# Nanobody substitutions against an ArnR1-like winged helix protein

The nanobody covers a largely helical face of its target, along with neighbouring loops and the extended stretch at the target's C-terminus. The target is an ArnR1-like winged helix-turn-helix domain-containing protein from Nitrososphaerota, and the sequence here may be one domain of it. All structures and binding outcomes below come from prediction, and none has been measured.

Target sequence: MQREEKVRNRSKLDIIYDILASATGGVRKTHIMSRANLSSEQMNFYFNTLLHHSLLDAEKDSDDNLVYRTTQKGIKFLHCCAQIKSLIAPIVKVRTQGELLFL

Starting nanobody: QVQLQESGGGLVQAGGSLRLSCAASGRTSLINRVGWFRQAPGKEREFVAAITLLDDITNYADSVKGRFTISRDNAKNTVYLQMNSLKPEDTAVYYCAAVVPGPRFGLTPYWGQGTQVTVSS

This is the structural model for those sequences.
């Protein structure tokens, strides 16, 4: 008897979104790897893809460490994704405890 | 990352009008939506109006529909709240908030310091 699971794997889009959202302030590669729960091989694949499409830039900080930062094109990508999600999201109600969510 | 400063509050008689401004600085390209919230003494902060900057779609609380208008000037990184036909129950500290994209499609809020609006009868 096969069990039917409704678990959704992360899509490539979800992974790309999380990398770009995490890198808007500039981050080191290892920081993103642990937060996104990616293997080194997955990280290399996604970073190479994002660099190739100019969604992410590599730069050196004052200590000559590699830092990765989401480009303006990458920020536009984030906003387009957020807009797609808003088309299917319900109207967000105001929370009673002072933390409020926009629709 | 993002800083917000409200202005334009003050004392006004019932039936009057005010225009609030929310000036954004810092990493303003990250801002996805801007909203106005208000908090009267002893009450919880409540939603007033919001605008999505990609497409200018607006939303309003029922209590302000037809009286308040949210708009923006992209060249000045400023969002406005035009408040007409003001009532004493509109008296509150008004806050602007901007949200930026975060992980897992979350939105991270940044708040201004607030501006007082007092509507006298």
């Amino acid at each position: 008897m096969q069990r039917e699971e409704k678990v959704r794997n992360r899509s490539k889009l979800d992974i790309i979104y999380d990398i770009l959202a995490s890198a808007t302030g500039g981050v080191r590669k290892t920081h993103i790897m642990s937060r996104a729960n990616l293997s080194s091989e997955q990280m290399n694949f996604y970073f190479n893809t994002l660099l190739h499409h100019s969604l992410l830039d590599a730069e050196k900080d004052s200590d000559d460490n590699l830092v990765y930062r989401t480009t303006q094109k990458g920020i536009k990508f984030l906003h387009c994704c957020a807009q797609i999600k808003s088309l299917i999201a319900p109207i967000v109600k105001v929370r009673t405890q002072g933390e409020l969510l926009f629709l | 990352q993002v800083q917000l400063q409200e202005s334009g509050g003050g004392l006004v008689q019932a039936g009057g009008s005010l225009r609030l401004s929310c000036a954004a600085s810092g990493r303003t390209s990250l801002i996805n939506r801007v909203g106005w919230f208000r908090q009267a003494p002893g009450k919880e902060r409540e939603f007033v109006a919001a605008i999505t900057l990609l497409d200018d779609i607006t939303n309003y609380a029922d209590s302000v529909k037809g009286r308040f208008t949210i708009s923006r000037d992209n060249a000045k990184n400023t969002v406005y709240l035009q408040m007409n036909s003001l009532k004493p129950e509109d008296t509150a500290v008004y806050y602007c908030a901007a949200v930026v994209p975060g992980p897992r499609f979350g939105l991270t809020p940044y708040w201004g310091q607030g501006t007082q609006v007092t509507v006298s009868s």

Residues are numbered sequentially along each chain, not by an antibody scheme. Each step makes a substitution in the baseline, the best design so far, which at first is the starting nanobody.

## Step 1: I31S

I31S, in CDR1, is predicted to weaken binding greatly. The isoleucine only grazes target H79, yet with serine the model cannot place the nanobody reliably. So light a contact does not explain the loss, although the isoleucine may support the shape of its own loop. I31 stays.

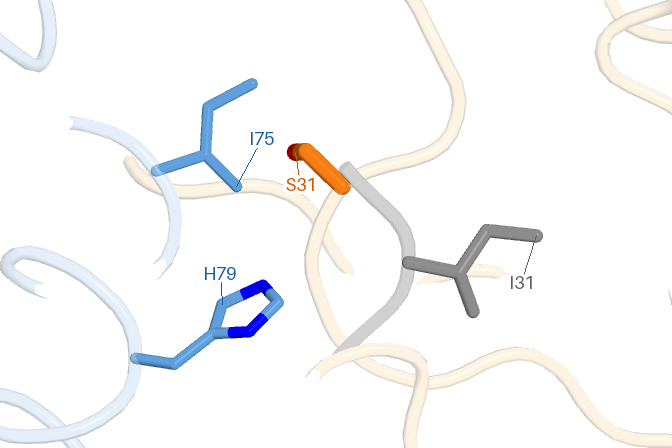
I31S near target I75 and H79, with the old side chain in gray, the new one in orange and target residues in blue. Each close-up shows one of several predicted models, with close polar atoms joined by dashes; the text follows the consensus of the predictions, so the two can differ.

## Step 2: L30S

L30S, also in CDR1, comes out behind in the prediction. Leucine rests against target T24 and I75, whereas serine only brushes target H79. The nanobody shifts, and its S29 loses a hydrogen bond to target Q72. A small polar side chain probably leaves this nonpolar patch uncovered, and the baseline keeps L30.

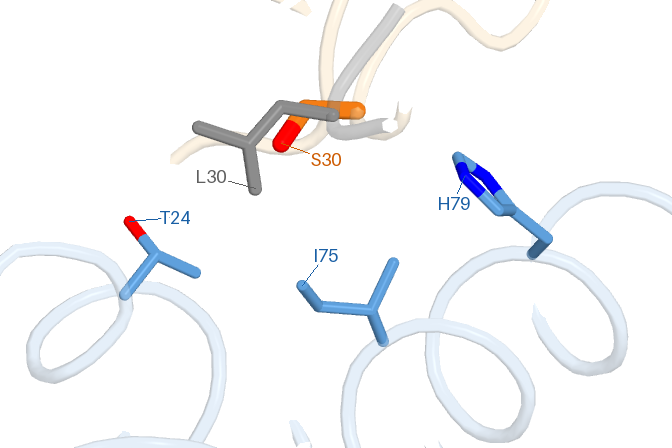
L30S with target T24, I75 and H79.

## Step 3: F105G

F105G, in CDR3, is predicted to strengthen binding. The phenylalanine lies against target D14, Y17, C81 and K85. Glycine gives up that packing and instead makes backbone hydrogen bonds to target D18 and K85. As the pose adjusts, the backbone of binder G106 bonds to target Y17 and binder L54 reaches target K76, while contacts from binder R33 to target F102 and binder F37 to target L100 drop away.

Removing the ring plausibly lets a more flexible loop bring its backbone up to these charged and polar groups. F105G is carried forward in the new baseline.

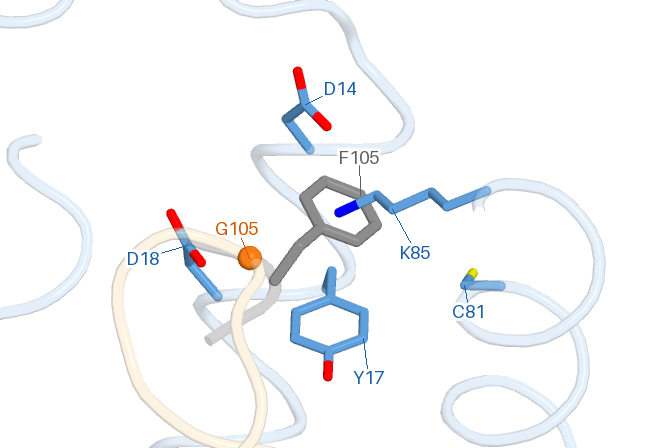
F105G among target D14, Y17, D18, C81 and K85.

## Step 4: S29V

S29V, in CDR1, leaves predicted binding about the same. Serine and valine both hydrogen-bond to target H79 through the backbone, which needs no particular side chain. Small changes elsewhere, including a new contact between binder L107 and target V92, bring no net gain. The substitution is not kept.

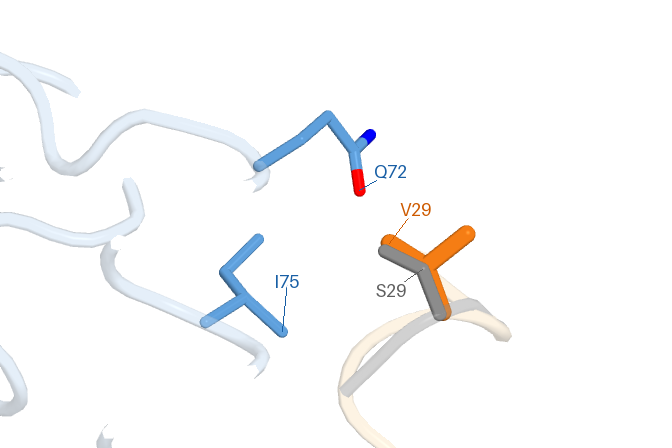
S29V beside target Q72 and I75.

## Step 5: P101S

With P101S in CDR3, the nanobody is far less likely to bind, by the model. Proline sits against target L78 and H79, and the serine variant has no dependable docked arrangement. Serine offers less nonpolar surface and frees a backbone that proline restrains, and either change could matter. P101 stays.

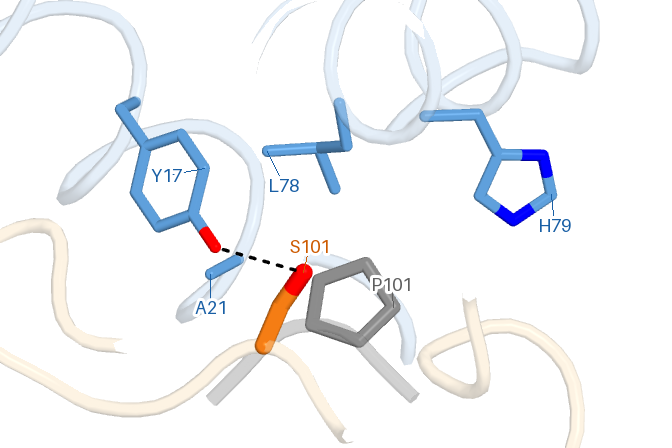
P101S with target Y17, A21, L78 and H79.

## Step 6: S29L

S29L comes out level with the baseline in the prediction. Leucine preserves the backbone hydrogen bond to target H79, and its larger side chain adds no new contact. Extra hydrophobic bulk appears to have little use here, and S29 remains.

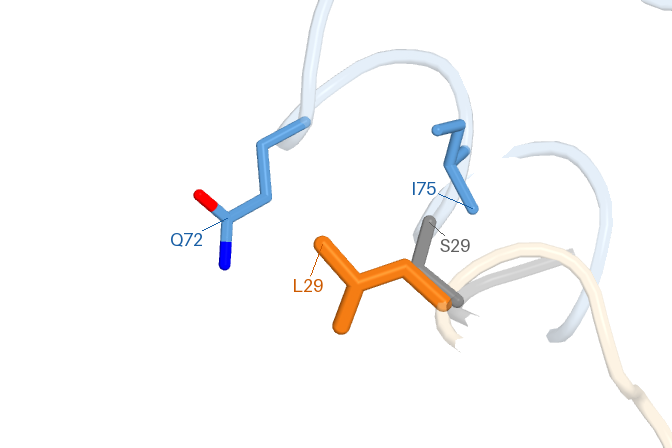
S29L beside target Q72 and I75.

## Step 7: G35A

G35A, at the end of CDR1, makes little difference to predicted binding. Glycine skims target L103, while the alanine methyl group meets target F102. In the shifted pose, binder V99 also reaches F102, but binder F37 leaves target L101 and binder L54 leaves target K76. The gains and losses may simply cancel, and the baseline is unchanged.

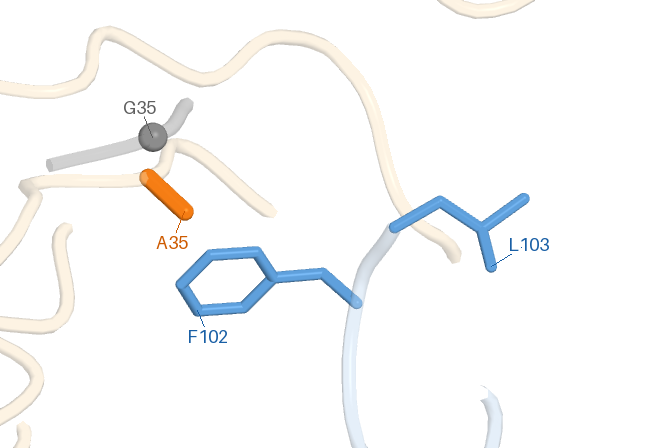
G35A next to target F102 and L103.

## Step 8: N32T

N32T, in CDR1, is predicted to weaken binding. Asparagine hydrogen-bonds to target H79, and threonine replaces that bond with packing against target H79 and A82. Binder F37 gains target F102, while binder L54 loses target K76. The small surface of threonine probably does not repay the lost bond, and the substitution is dropped.

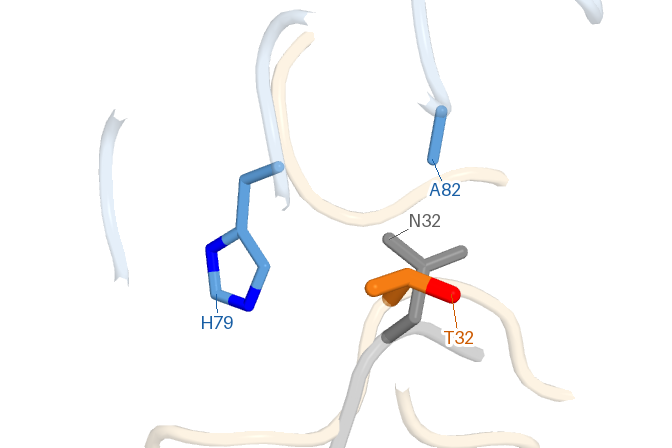
N32T with target H79 and A82.

## Step 9: R33M

R33M, in CDR1, falls behind the baseline in the prediction. Arginine lies against L103, the last residue of the target chain, whereas methionine finds no lasting contact. The nanobody shifts, and its F37 moves from target L101 to L100. Methionine is long but lacks arginine's charge and hydrogen-bond donors, which may help hold the target's tail in position. R33 stays.

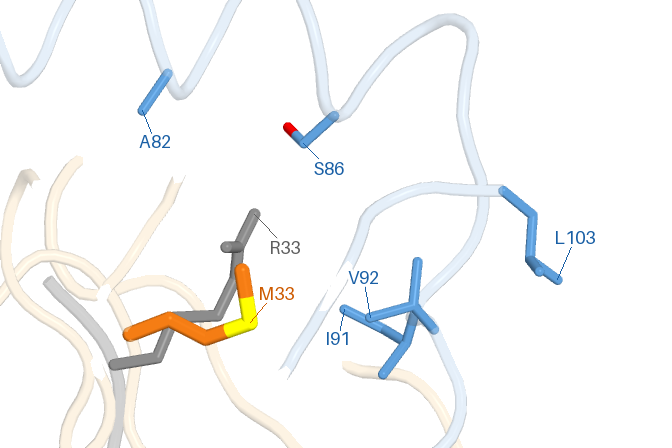
R33M with target A82, S86, I91, V92 and L103.

## Step 10: V34I

With V34I in CDR1, the nanobody is about as likely to bind as before, by the model. Neither residue engages the target consistently. The side chain probably faces into the nanobody, where a conservative change seems tolerated. The baseline keeps V34.

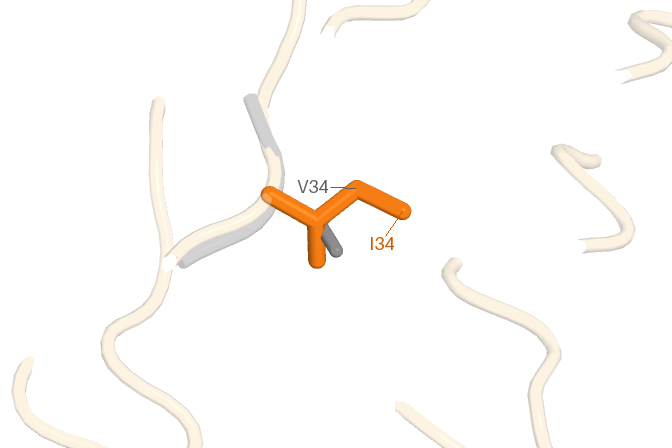
V34I, with no target residue near enough to be drawn.

## Step 11: P101R

P101R comes out far behind in the prediction. Proline's fit against target L78 and H79 gives way to a complex that the model cannot settle with any confidence. A long, charged side chain is probably hard to accommodate in a spot that holds a compact nonpolar ring. The substitution is discarded.

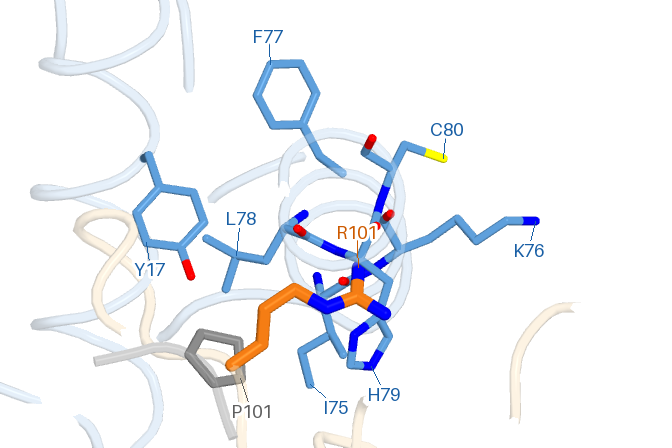
P101R laid onto the baseline's pose, with target Y17 and I75 through C80.

## Step 12: L30H

L30H makes the nanobody less likely to bind, by the model. Histidine touches target T24 and I75 just as leucine does, so those contacts alone do not explain the result. Elsewhere, binder R27 loses its hydrogen bond to the backbone of target T24, and binder E44 approaches the like-charged target E99. Taken with L30S, the outcome suggests that this patch prefers an aliphatic side chain to a polar one. L30 stays.

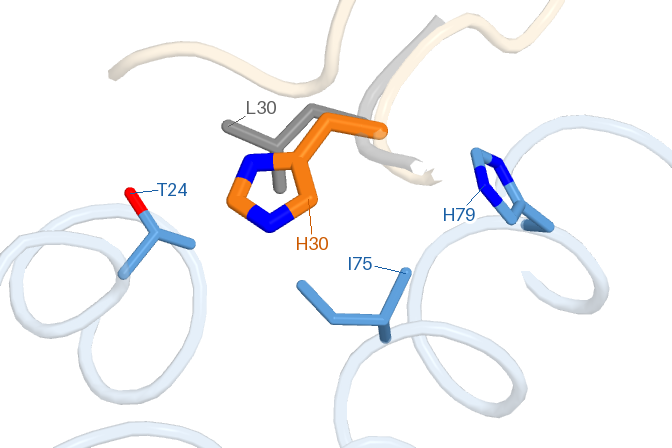
L30H with target T24, I75 and H79.

## Step 13: P101T

P101T is predicted to weaken binding sharply. Where proline nestles against target L78 and H79, threonine yields no trustworthy placement of the nanobody. It has one more methyl group than serine, but it is still polar and cannot restrain the backbone as a ring does. The baseline retains proline.

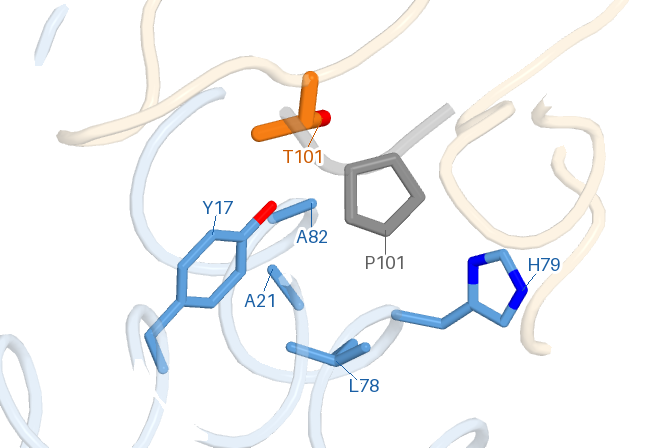
P101T with target Y17, A21, L78, H79 and A82.

## Step 14: P101I

P101I comes out behind in the prediction, though by less than the other replacements for this proline. Isoleucine keeps the contacts with target L78 and H79 and adds target Y17 and A82. However, the nanobody moves, separating binder L30 from target I75, binder R27 from target T24 and binder F37 from target L101.

Nonpolar character seems to supply part of what this site needs, and proline's size or rigidity the rest. Touching more residues locally can cost contacts elsewhere. P101 stays.

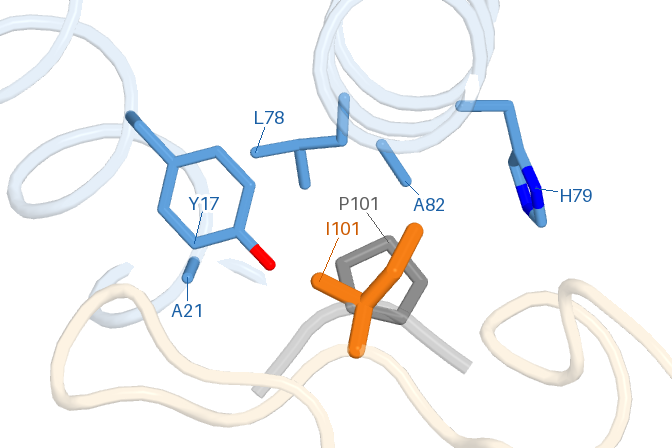
P101I with target Y17, A21, L78, H79 and A82.

## Step 15: S29H

S29H leaves predicted binding essentially unchanged. The backbone hydrogen bond to target H79 gives way to glancing contact with target I75 and H79. Binder R27 loses its bond to target T24, while binder R33 gains one to target S86 and binder F37 meets target F102. Neither lost bond looks indispensable, but with no advantage the substitution is not kept.

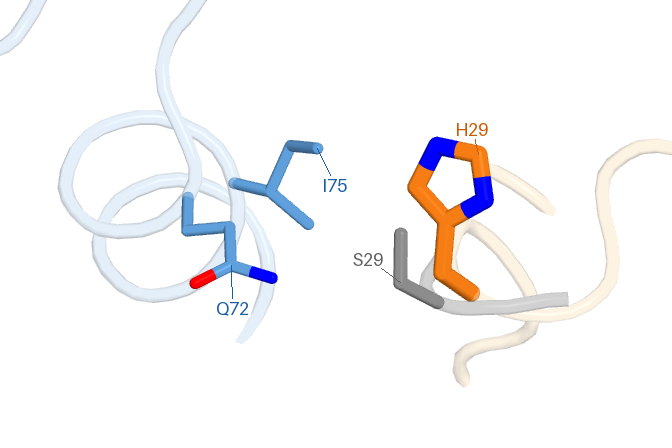
S29H beside target Q72 and I75.

## Step 16: N32F

N32F comes out ahead in the prediction. Phenylalanine gives up asparagine's hydrogen bond to target H79 and spreads across target H79, A82 and Q83, on adjacent turns of one helix. The backbone bond to H79 passes from binder S29 to binder L30, and binder L107 reaches target V92.

Threonine also trades the asparagine's bond for packing and falls behind, so the broader aromatic surface is probably what makes the exchange worthwhile. N32F joins F105G in the baseline.

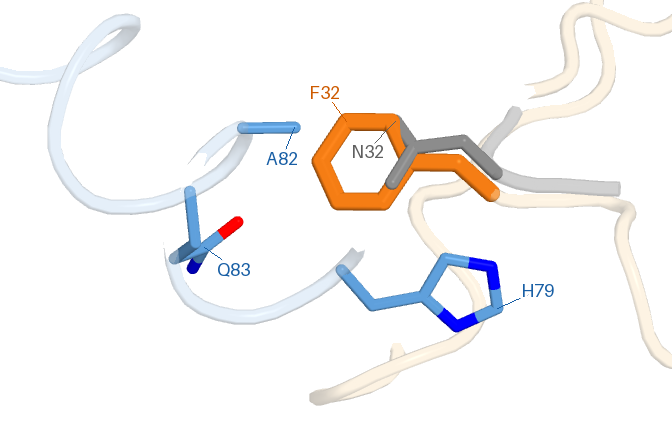
N32F with target H79, A82 and Q83.

## Step 17: T52G

T52G, in CDR2, is predicted to weaken binding. Threonine makes only faint contact with target Q83, and glycine has no persistent partner. Nearby, binder L54 moves from target K76 to H79. The direct contact seems too small to account for the loss, but glycine may loosen the loop that presents binder L54 and D55. T52 stays.

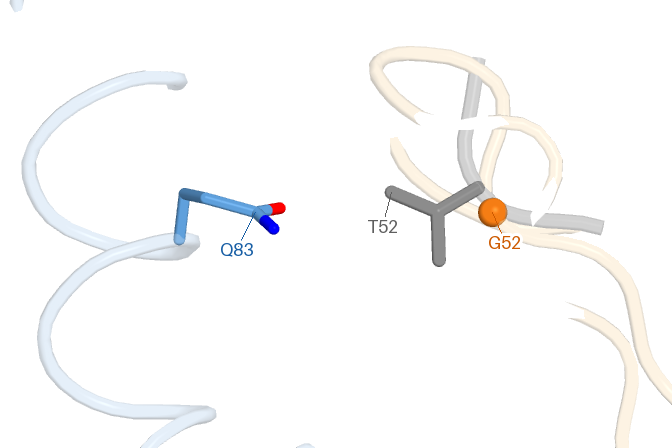
T52G near target Q83.

## The resulting design: N32F+F105G

The best design overall is N32F+F105G. It comes out far ahead of the starting nanobody in the prediction, and the model is moderately confident in its interface.

Final sequence: QVQLQESGGGLVQAGGSLRLSCAASGRTSLIFRVGWFRQAPGKEREFVAAITLLDDITNYADSVKGRFTISRDNAKNTVYLQMNSLKPEDTAVYYCAAVVPGPRGGLTPYWGQGTQVTVSS

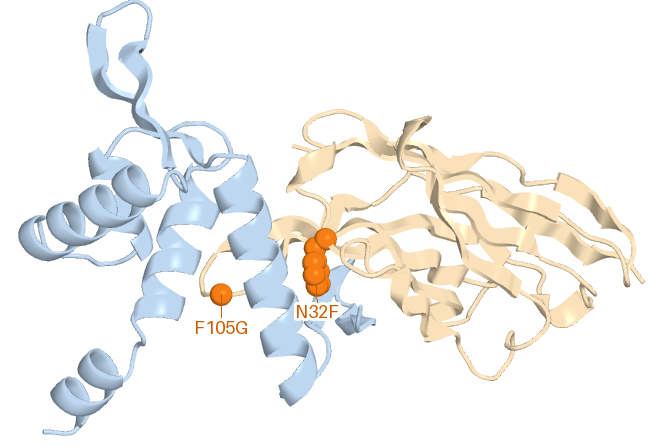
The whole final complex, with the target in pale blue, the nanobody in pale orange and the substituted positions of N32F+F105G as orange spheres.

## What this target wants from a binder

The predictions favor nonpolar cover along the target helix from I75 to Q83. That means leucine at binder position 30 against target T24 and I75, proline at 101 against target L78 and H79, and a broad aromatic ring at 32 over target H79, A82 and Q83. Around target Y17, D18 and K85, they favor backbone hydrogen bonds from CDR3, with glycine at binder position 105.

The target's C-terminal stretch lies against binder R33, the framework residues F37, R45 and W111, and parts of CDR3. Arginine is favored over methionine at 33, while those framework positions are untested. Binder position 29 accepts varied side chains, and 34 and 35 accept conservative changes, all without predicted gain.

The predictions disfavor polar residues at binder position 30, threonine at 32 and every tested replacement of P101, especially the polar or charged ones. They also disfavor trimming binder I31 to serine or T52 to glycine, even though both residues make little contact with the target.